# Fitting a nanobody to the roadblock light chain of dynein

An arginine stands on a helix near the start of our target, a long, positively charged side chain beside a stretch of leucine and isoleucine. The target is an arthropod dynein light chain roadblock, and the site runs from that helix across neighbouring strands and loops. The binder is a nanobody of 118 residues.

Target sequence: MANQLEETLKRIQSSDGVEGFIVLNNDGVPIKSTIEHSTAVRYSGMIQMLIGPSKQMHKQFNAKDELKSMRLRTKKKEIIIVLDKLYTMIVIQNPTGAKPPI

Starting nanobody: QVQLVESGGGLVQPGGSLRLSCVDSRSVSRLNIKNWYRQAPGKERELVAALILGQIGDYADSVKGRFTISRDNAKNTVYLQMRDLKPEDTAVYYCNLEIVLSEPPSPWGQGTQVTVSS

Structure prediction before any mutation:
Amino acid sequence: MANQLEETLKRIQSSDGVEGFIVLNNDGVPIKSTIEHSTAVRYSGMIQMLIGPSKQMHKQFNAKDELKSMRLRTKKKEIIIVLDKLYTMIVIQNPTGAKPPI
Amino acid sequence: QVQLVESGGGLVQPGGSLRLSCVDSRSVSRLNIKNWYRQAPGKERELVAALILGQIGDYADSVKGRFTISRDNAKNTVYLQMRDLKPEDTAVYYCNLEIVLSEPPSPWGQGTQVTVSS
């Protein structure tokens, strides 16, 4: 039923503060998501547009290093983007350690 | 095949601290979960902490607030900082690696013994 591949994704979804995730293939197409499909496609498209320029900017700053991840923090959440050889993973998370409102 | 090597265990008094290290000699994917497990004599191996995607620390309730997982990418090392150690933390500690959308977890290493006693 749930195989080892799906178990790892379940671990990510259930981890602290995670609201959802998107896995993109190398063409920027969502292949797995816990986010509503049309929203996932929109996020993927916008984030895909950031990856190339971010790599180029970082390369200008430190050519001997490699951009591996980005973290975008908004008023309400964090968007974690992990760049890998075969996939890109986008995780939407409530900030861990943020003080609760009184 | 990925080989993980644990170190940093030892004998410590209750209330003491230790920092365990897990060296990943060959990591092929950043889309991973690096786990710390422990196994006390006569008990089943249990998950203690995980570093998810190199970004999110996740902990068993029994260690939350006392243990912290972290990483040093330059050394390809994941750490388990253990504070306020208790006799029930006595176990052999193991790390392993899970890769998203990929093969089964890495084989178990030798582990590192942590002993908490007066």

Structures and outcomes here all come from computer modelling, with nothing measured. Residues are numbered sequentially along each chain, without an antibody numbering scheme. Each trial changes the parent sequence, meaning the best design so far, and is compared with it. Changed positions always belong to the nanobody, whose three binding loops are CDR1, CDR2 and CDR3.

## Trial 1: Positions 30, 33 and 105

In CDR1, R30 forms a salt bridge with target E66 and lies against target K68, while I33 rests on the target helix at T8, R11 and I12. P105 in CDR3 has no lasting contact. If we change R to K at position 30, I to H at 33 and P to V at 105, do we lose affinity?

Prediction: Yes, affinity falls sharply.

No reliable complex emerges. Polar histidine may suit the helix poorly, but any of the three could be responsible.

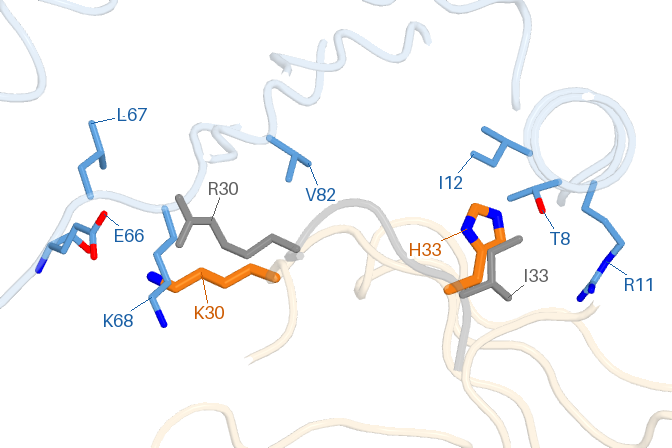
R to K at 30 and I to H at 33, overlaid on the parent pose near target T8, R11, I12, E66 and K68, with old side chains gray, new ones orange and target residues blue. In every panel, a dashed line is a polar contact in that particular model; a bond that most other predictions lack is treated as absent in the text.

## Trial 2: Positions 31, 56 and 104

L31 in CDR1 nestles against target V82, D84, Y87 and M89. I56 in CDR2 meets target I80 and Q93, and P104 touches target Q4. How would L to H at position 31, I to N at 56 and P to H at 104 affect complex formation?

Prediction: It is strongly disfavoured.

The nanobody has no convincing placement. Two hydrophobic contact residues become polar at once, a plausible cause.

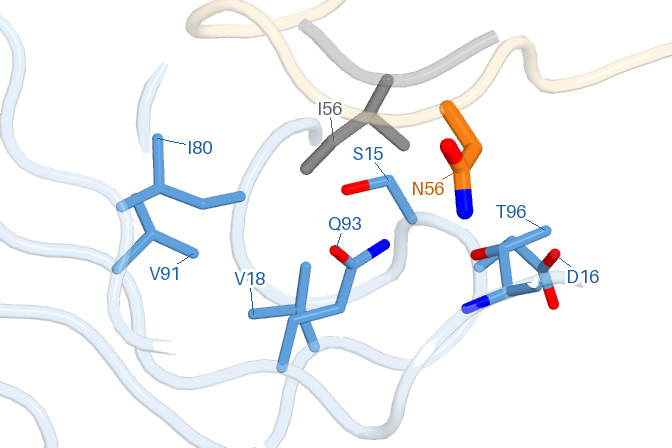
I to N at 56, overlaid on the parent pose near target I80, V91 and Q93.

## Trial 3: Positions 52, 53 and 101

In CDR2, I52 and L53 both touch target I12, and L53 also reaches target M89. L101 in CDR3 leans on target Y87. Hypothetically, would I to V at position 52, L to V at 53 and L to I at 101 make binding worse or better?

Prediction: Much worse.

The modelled arrangement becomes uncertain. All three stay hydrophobic, so length and branching probably matter too.

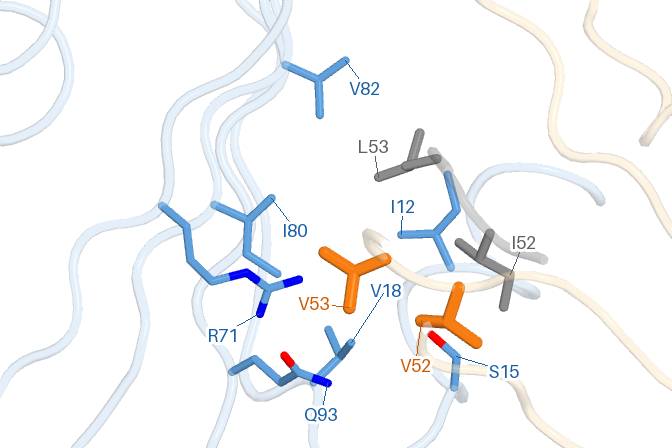
I to V at 52 and L to V at 53, overlaid on the parent pose near target I12 and V82.

## Trial 4: Positions 55, 58 and 104

Q55 in CDR2 hydrogen-bonds to target S69 and R71 and touches target I80. D58 rests on target S15, and P104 on target Q4. Do Q to M at position 55, D to N at 58 and P to E at 104 strengthen or weaken binding?

Prediction: Neither; binding stays about the same, and the parent stands.

M55 loses the S69 bond but lies along R71 and I80, with a backbone hydrogen bond to R71. N58 and E104 only graze the target. Packing may compensate for lost polar contact.

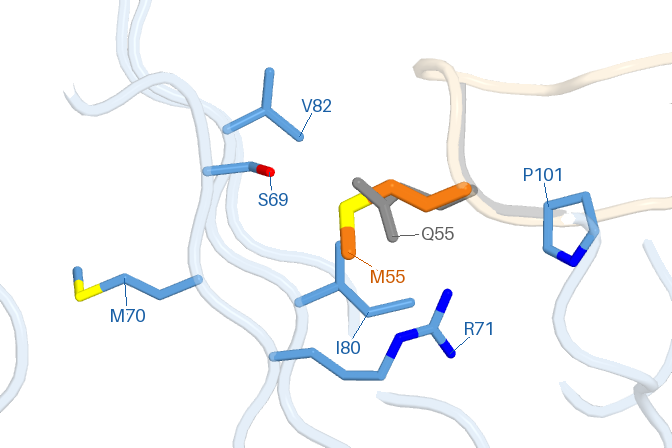
Q to M at 55, with target S69, R71 and I80.

## Trial 5: Position 33

I33 sits against target T8, R11 and I12. Does I to L at position 33, alone, enhance binding?

Prediction: No, it greatly reduces binding.

No dependable pose is found. Leucine only moves a branch point, so this parent may be sensitive to shape here, though the contacts do not explain so large a drop.

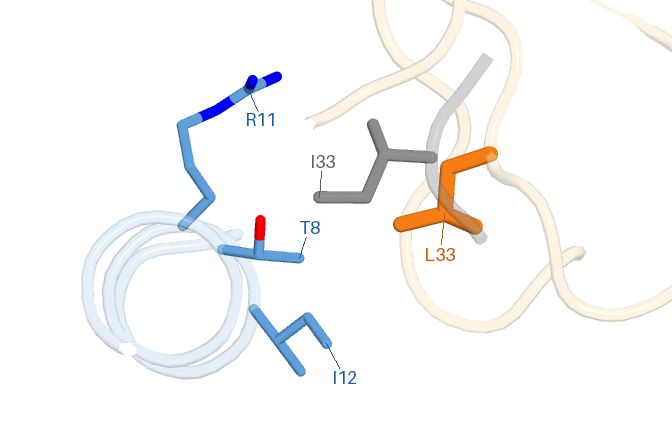
I to L at 33, overlaid on the parent pose near target T8, R11 and I12.

## Trial 6: Positions 56, 98 and 101

E98 in CDR3 forms a salt bridge with target R11 and a hydrogen bond with target T8. I56 touches target I80 and Q93, and L101 target Y87. If we change I to V at position 56, E to K at 98 and L to A at 101, do we lose affinity?

Prediction: Yes, a great deal.

The complex cannot be modelled with confidence. Lysine could repel R11, and two hydrophobic contacts shrink, but these effects cannot be separated.

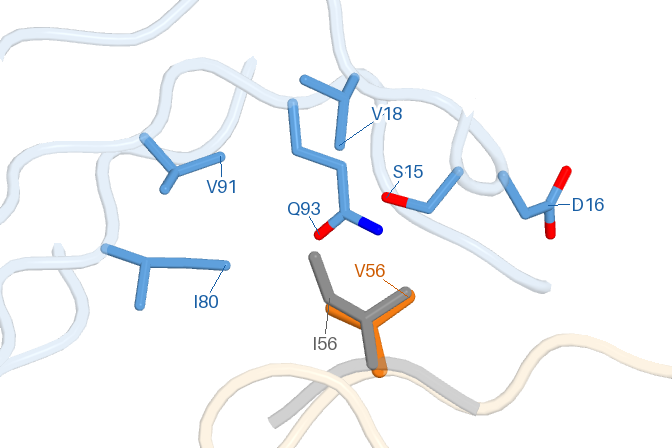
I to V at 56, overlaid on the parent pose near target I80 and Q93.

## Trial 7: Position 55

Q55 hydrogen-bonds to S69 and R71 on a target strand. What does Q to E at position 55 do to complex formation?

Prediction: It is largely unaffected, so Q55 stays.

E55 keeps the S69 bond and adds a salt bridge with R71, while nanobody L53 slips off target I12 and L101 gains target L5. Charged groups pay to shed water, which may offset the new attraction.

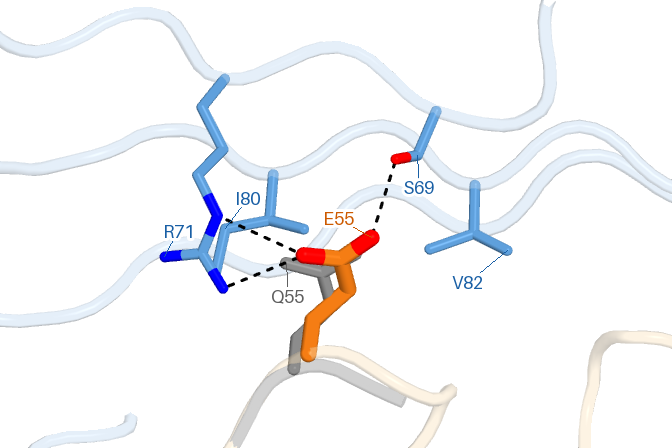
Q to E at 55, with target S69, R71 and I80.

## Trial 8: Positions 102 and 105

In CDR3, S102 just brushes target L5 and P105 has no regular partner. Would S to N at position 102 with P to S at 105 make binding worse or better?

Prediction: Far worse.

No clear binding mode remains, which such sparse contacts cannot explain. Proline restricts the backbone, so the loop may lose its shape.

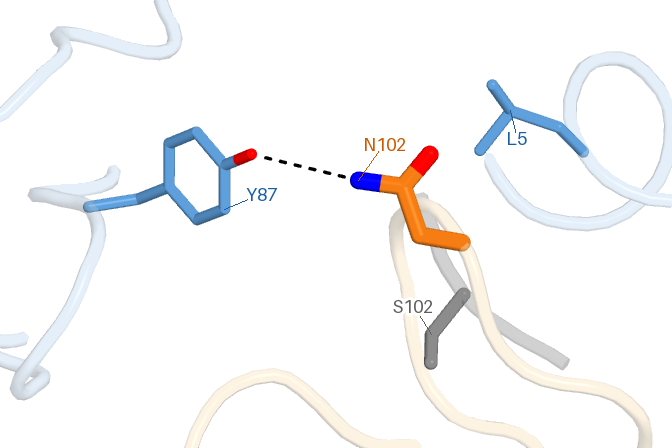
S to N at 102, with target L5 and Y87.

## Trial 9: Position 31

L31 lies among target V82, D84, Y87 and M89. Does L to H at position 31, by itself, strengthen or weaken binding?

Prediction: It weakens binding severely.

The model cannot settle on a complex. This change alone could account for trial 2, probably because a flat, polar ring fits badly in a mostly hydrophobic hollow.

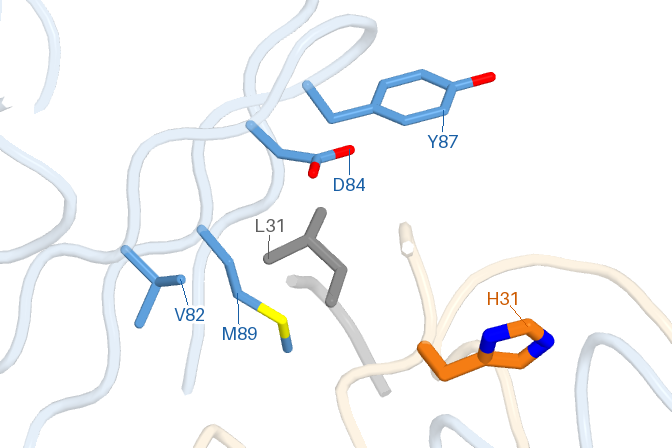
L to H at 31, overlaid on the parent pose near target V82, D84, Y87 and M89.

## Trial 10: Position 35

N35, at the end of CDR1, hydrogen-bonds to target R11. Does N to V at position 35 enhance binding?

Prediction: No, binding drops steeply.

The docking becomes unreliable. Valine's side chain cannot accept a hydrogen bond, so R11 likely loses a valuable partner.

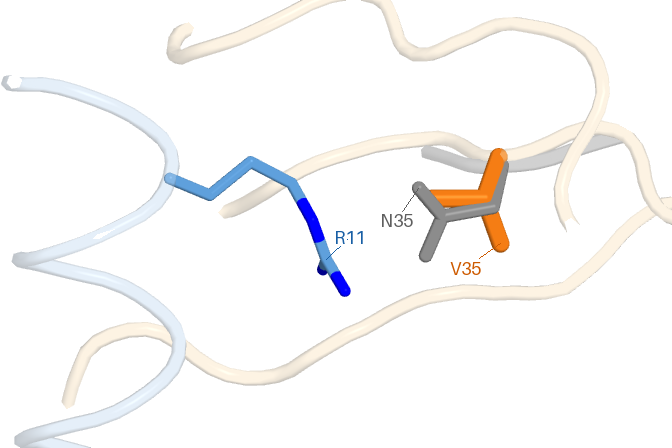
N to V at 35, with target R11.

## Trial 11: Positions 29 and 53

S29 in CDR1 hydrogen-bonds to target D84, and L53 touches target I12 and M89. If we change S to G at position 29 and L to Y at 53, do we lose affinity?

Prediction: Yes, affinity falls a long way.

No trustworthy structure results. Glycine removes a hydroxyl and loosens the loop, while tyrosine may be too bulky; either could be the cause.

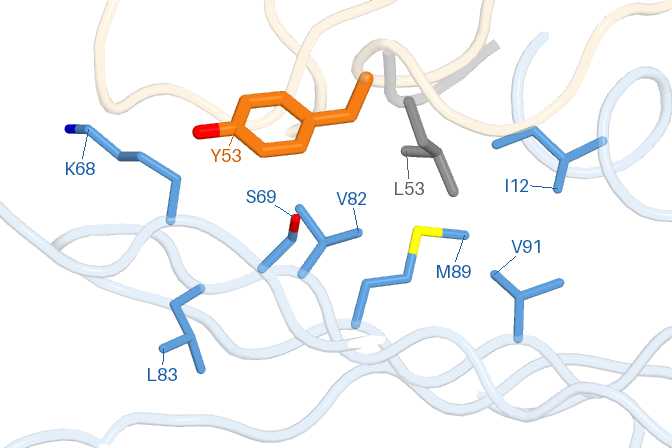
L to Y at 53, with target I12, V82 and M89.

## Trial 12: Position 30

R30 pairs with target E66 and hydrogen-bonds to the backbone of target L83, but its positive charge is close to that of target K68. How does R to E at position 30 affect complex formation?

Prediction: It is favoured, and this variant becomes the parent sequence.

E30 gives up the E66 and L83 interactions, still lies against K68 and keeps the backbone bond to target D84. Nanobody V100 and L101 gain target I12 and L5, respectively. Relief of repulsion from K68 probably outweighs the losses.

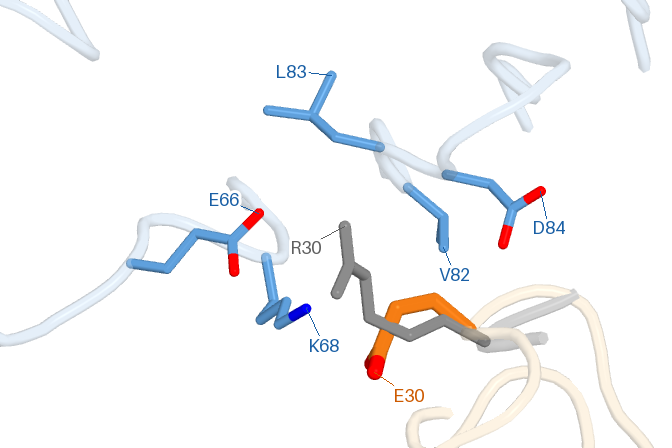
R to E at 30, with target E66, K68, L83 and D84.

## Trial 13: Positions 30, 52 and 98

In this parent, E30 touches target K68, I52 touches target I12, and E98 bonds to target Q4 and R11. Would E to R at position 30, I to L at 52 and E to S at 98 make binding worse or better?

Prediction: Much worse.

The pose is left in doubt. Arginine presumably restores the repulsion, but the starting design tolerates it, so the other changes likely contribute.

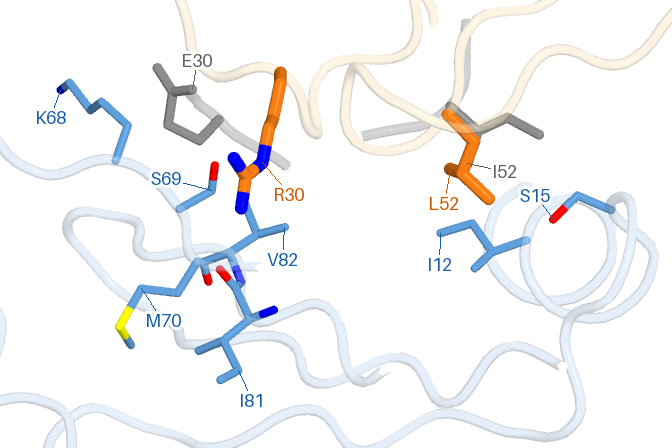
E to R at 30 and I to L at 52, overlaid on the parent pose near target I12 and K68.

## Trial 14: Position 53

L53 spans target I12 on the helix and M89 on a strand. Does L to V at position 53, alone, strengthen or weaken binding?

Prediction: It weakens binding greatly.

No credible complex forms. Valine may be too short to fill this space, which could also explain trial 3.

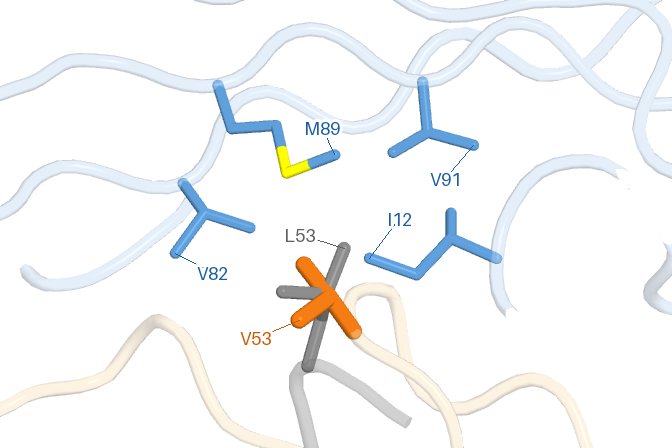
L to V at 53, with target I12, V82 and M89.

## Trial 15: Positions 30, 98 and 104

E30 lies against target K68, E98 has its salt bridge with target R11, and P104 now makes no persistent contact. Do E to N at position 30, E to N at 98 and P to E at 104 enhance binding?

Prediction: Yes, and all three are carried forward.

N30 keeps the K68 and D84 contacts and recovers the hydrogen bond to the L83 backbone, without arginine's charge. N98 hydrogen-bonds to R11 and touches target T8, while E104 finds no steady partner. Neutral amides seem sufficient at 30 and 98, though no single change can claim the gain.

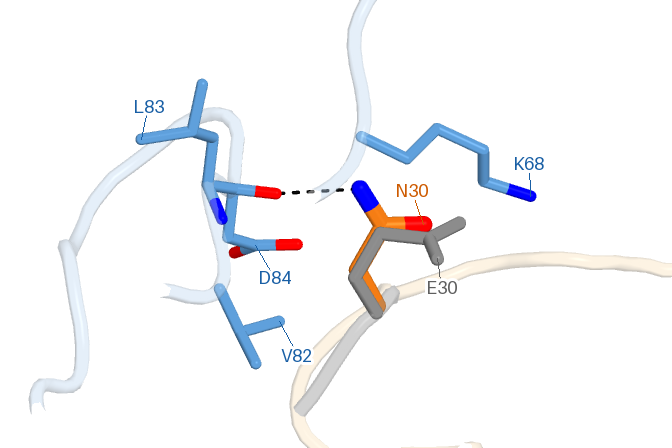
E to N at 30, with target K68, L83 and D84.

## Trial 16: Position 55

Q55 still bonds to target S69 and R71 and touches target I80. If we change Q to E at position 55 in this parent, do we lose affinity?

Prediction: No, we gain it, and E55 joins the parent sequence.

Glutamate keeps all three partners and forms a salt bridge with R71, the likely source of the gain. The same bridge brings no advantage in trial 7, so its value appears to depend on the rest of the nanobody.

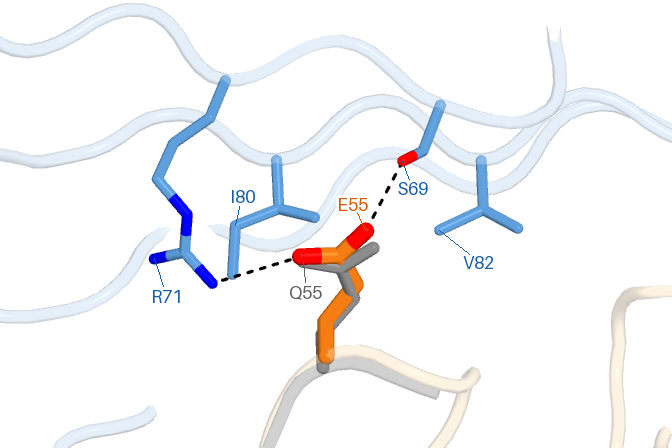
Q to E at 55, with target S69, R71 and I80.

## Trial 17: Positions 33 and 57

I33 rests on target T8, R11 and I12, while G57 in CDR2 has no consistent contact. How do I to L at position 33 and G to R at 57 affect complex formation?

Prediction: It is favoured, and both changes are kept.

L33 touches the same three residues, and R57 has no stable partner. Nanobody D58 picks up target S15, while I52 and L53 leave target I12. The contacts do not explain the gain. Given trial 5, either R57 or the earlier changes may let leucine fit.

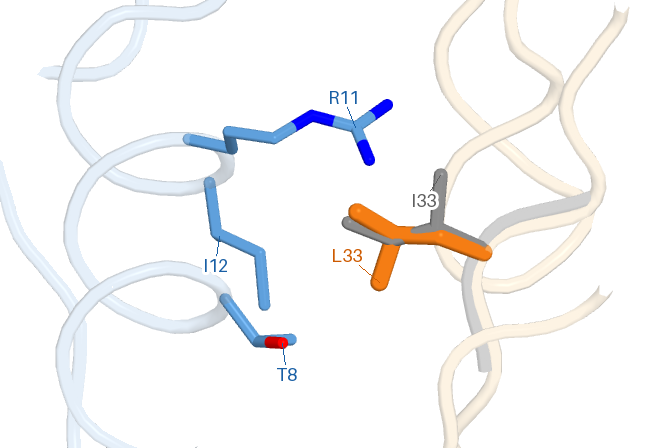
I to L at 33, with target T8, R11 and I12.

## Trial 18: Positions 30, 35 and 53

N30 contacts target K68, L83 and D84, N35 bonds to target R11, and L53 touches target M89. Would N to F at position 30, N to Y at 35 and L to A at 53 make binding worse or better?

Prediction: Far worse, so the parent stands.

The nanobody's position becomes uncertain. Two small amides give way to large rings and L53 is cut short; the results of trials 10 and 14 make the latter two positions plausible culprits.

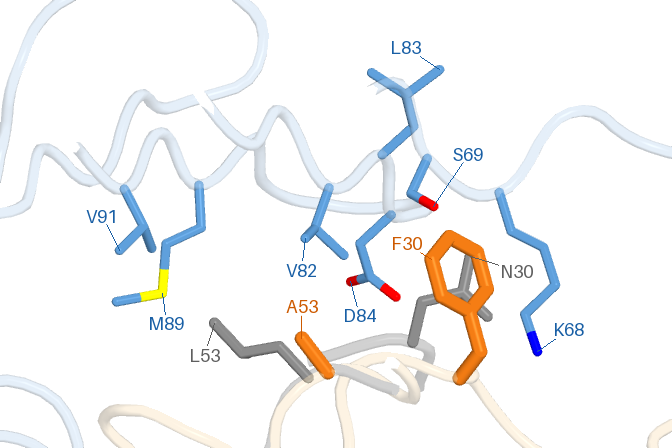
N to F at 30 and L to A at 53, overlaid on the parent pose near target K68, D84 and M89.

## What this target wants

The best design comes from trial 17 and carries N30, L33, E55, R57, N98 and E104. Its interface is modelled with confidence, and its predicted binding is far better than at the start.

Final nanobody: QVQLVESGGGLVQPGGSLRLSCVDSRSVSNLNLKNWYRQAPGKERELVAALILGEIRDYADSVKGRFTISRDNAKNTVYLQMRDLKPEDTAVYYCNLNIVLSEEPSPWGQGTQVTVSS

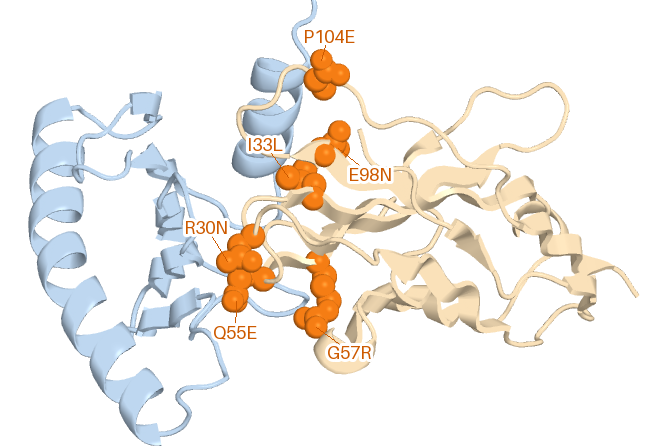
The whole final complex, with the target pale blue, the nanobody pale orange and side chains that differ from the start as orange spheres.

The predictions favour a closely fitted hydrophobic centre: nanobody L31 against target V82, Y87 and M89, L53 against M89, and isoleucine or leucine at 33 against the helix, depending on the surrounding sequence. Nanobody I56 on target I80 and L101 on target L5 and Y87 extend this surface, although neither is tested alone.

Around that centre, they favour polar partners for the target's charges. Target R11 takes hydrogen bonds from nanobody N35 and N98, target R71 pairs with E55, and target D84 bonds to S29. Beside target K68, position 30 does better with glutamate or asparagine than with arginine.

The changes to avoid, by these predictions, are histidine at 31, a shorter side chain at 53, loss of the hydrogen bond at 35 and positive charge at 30. Even a conservative change deserves testing again when the parent sequence changes.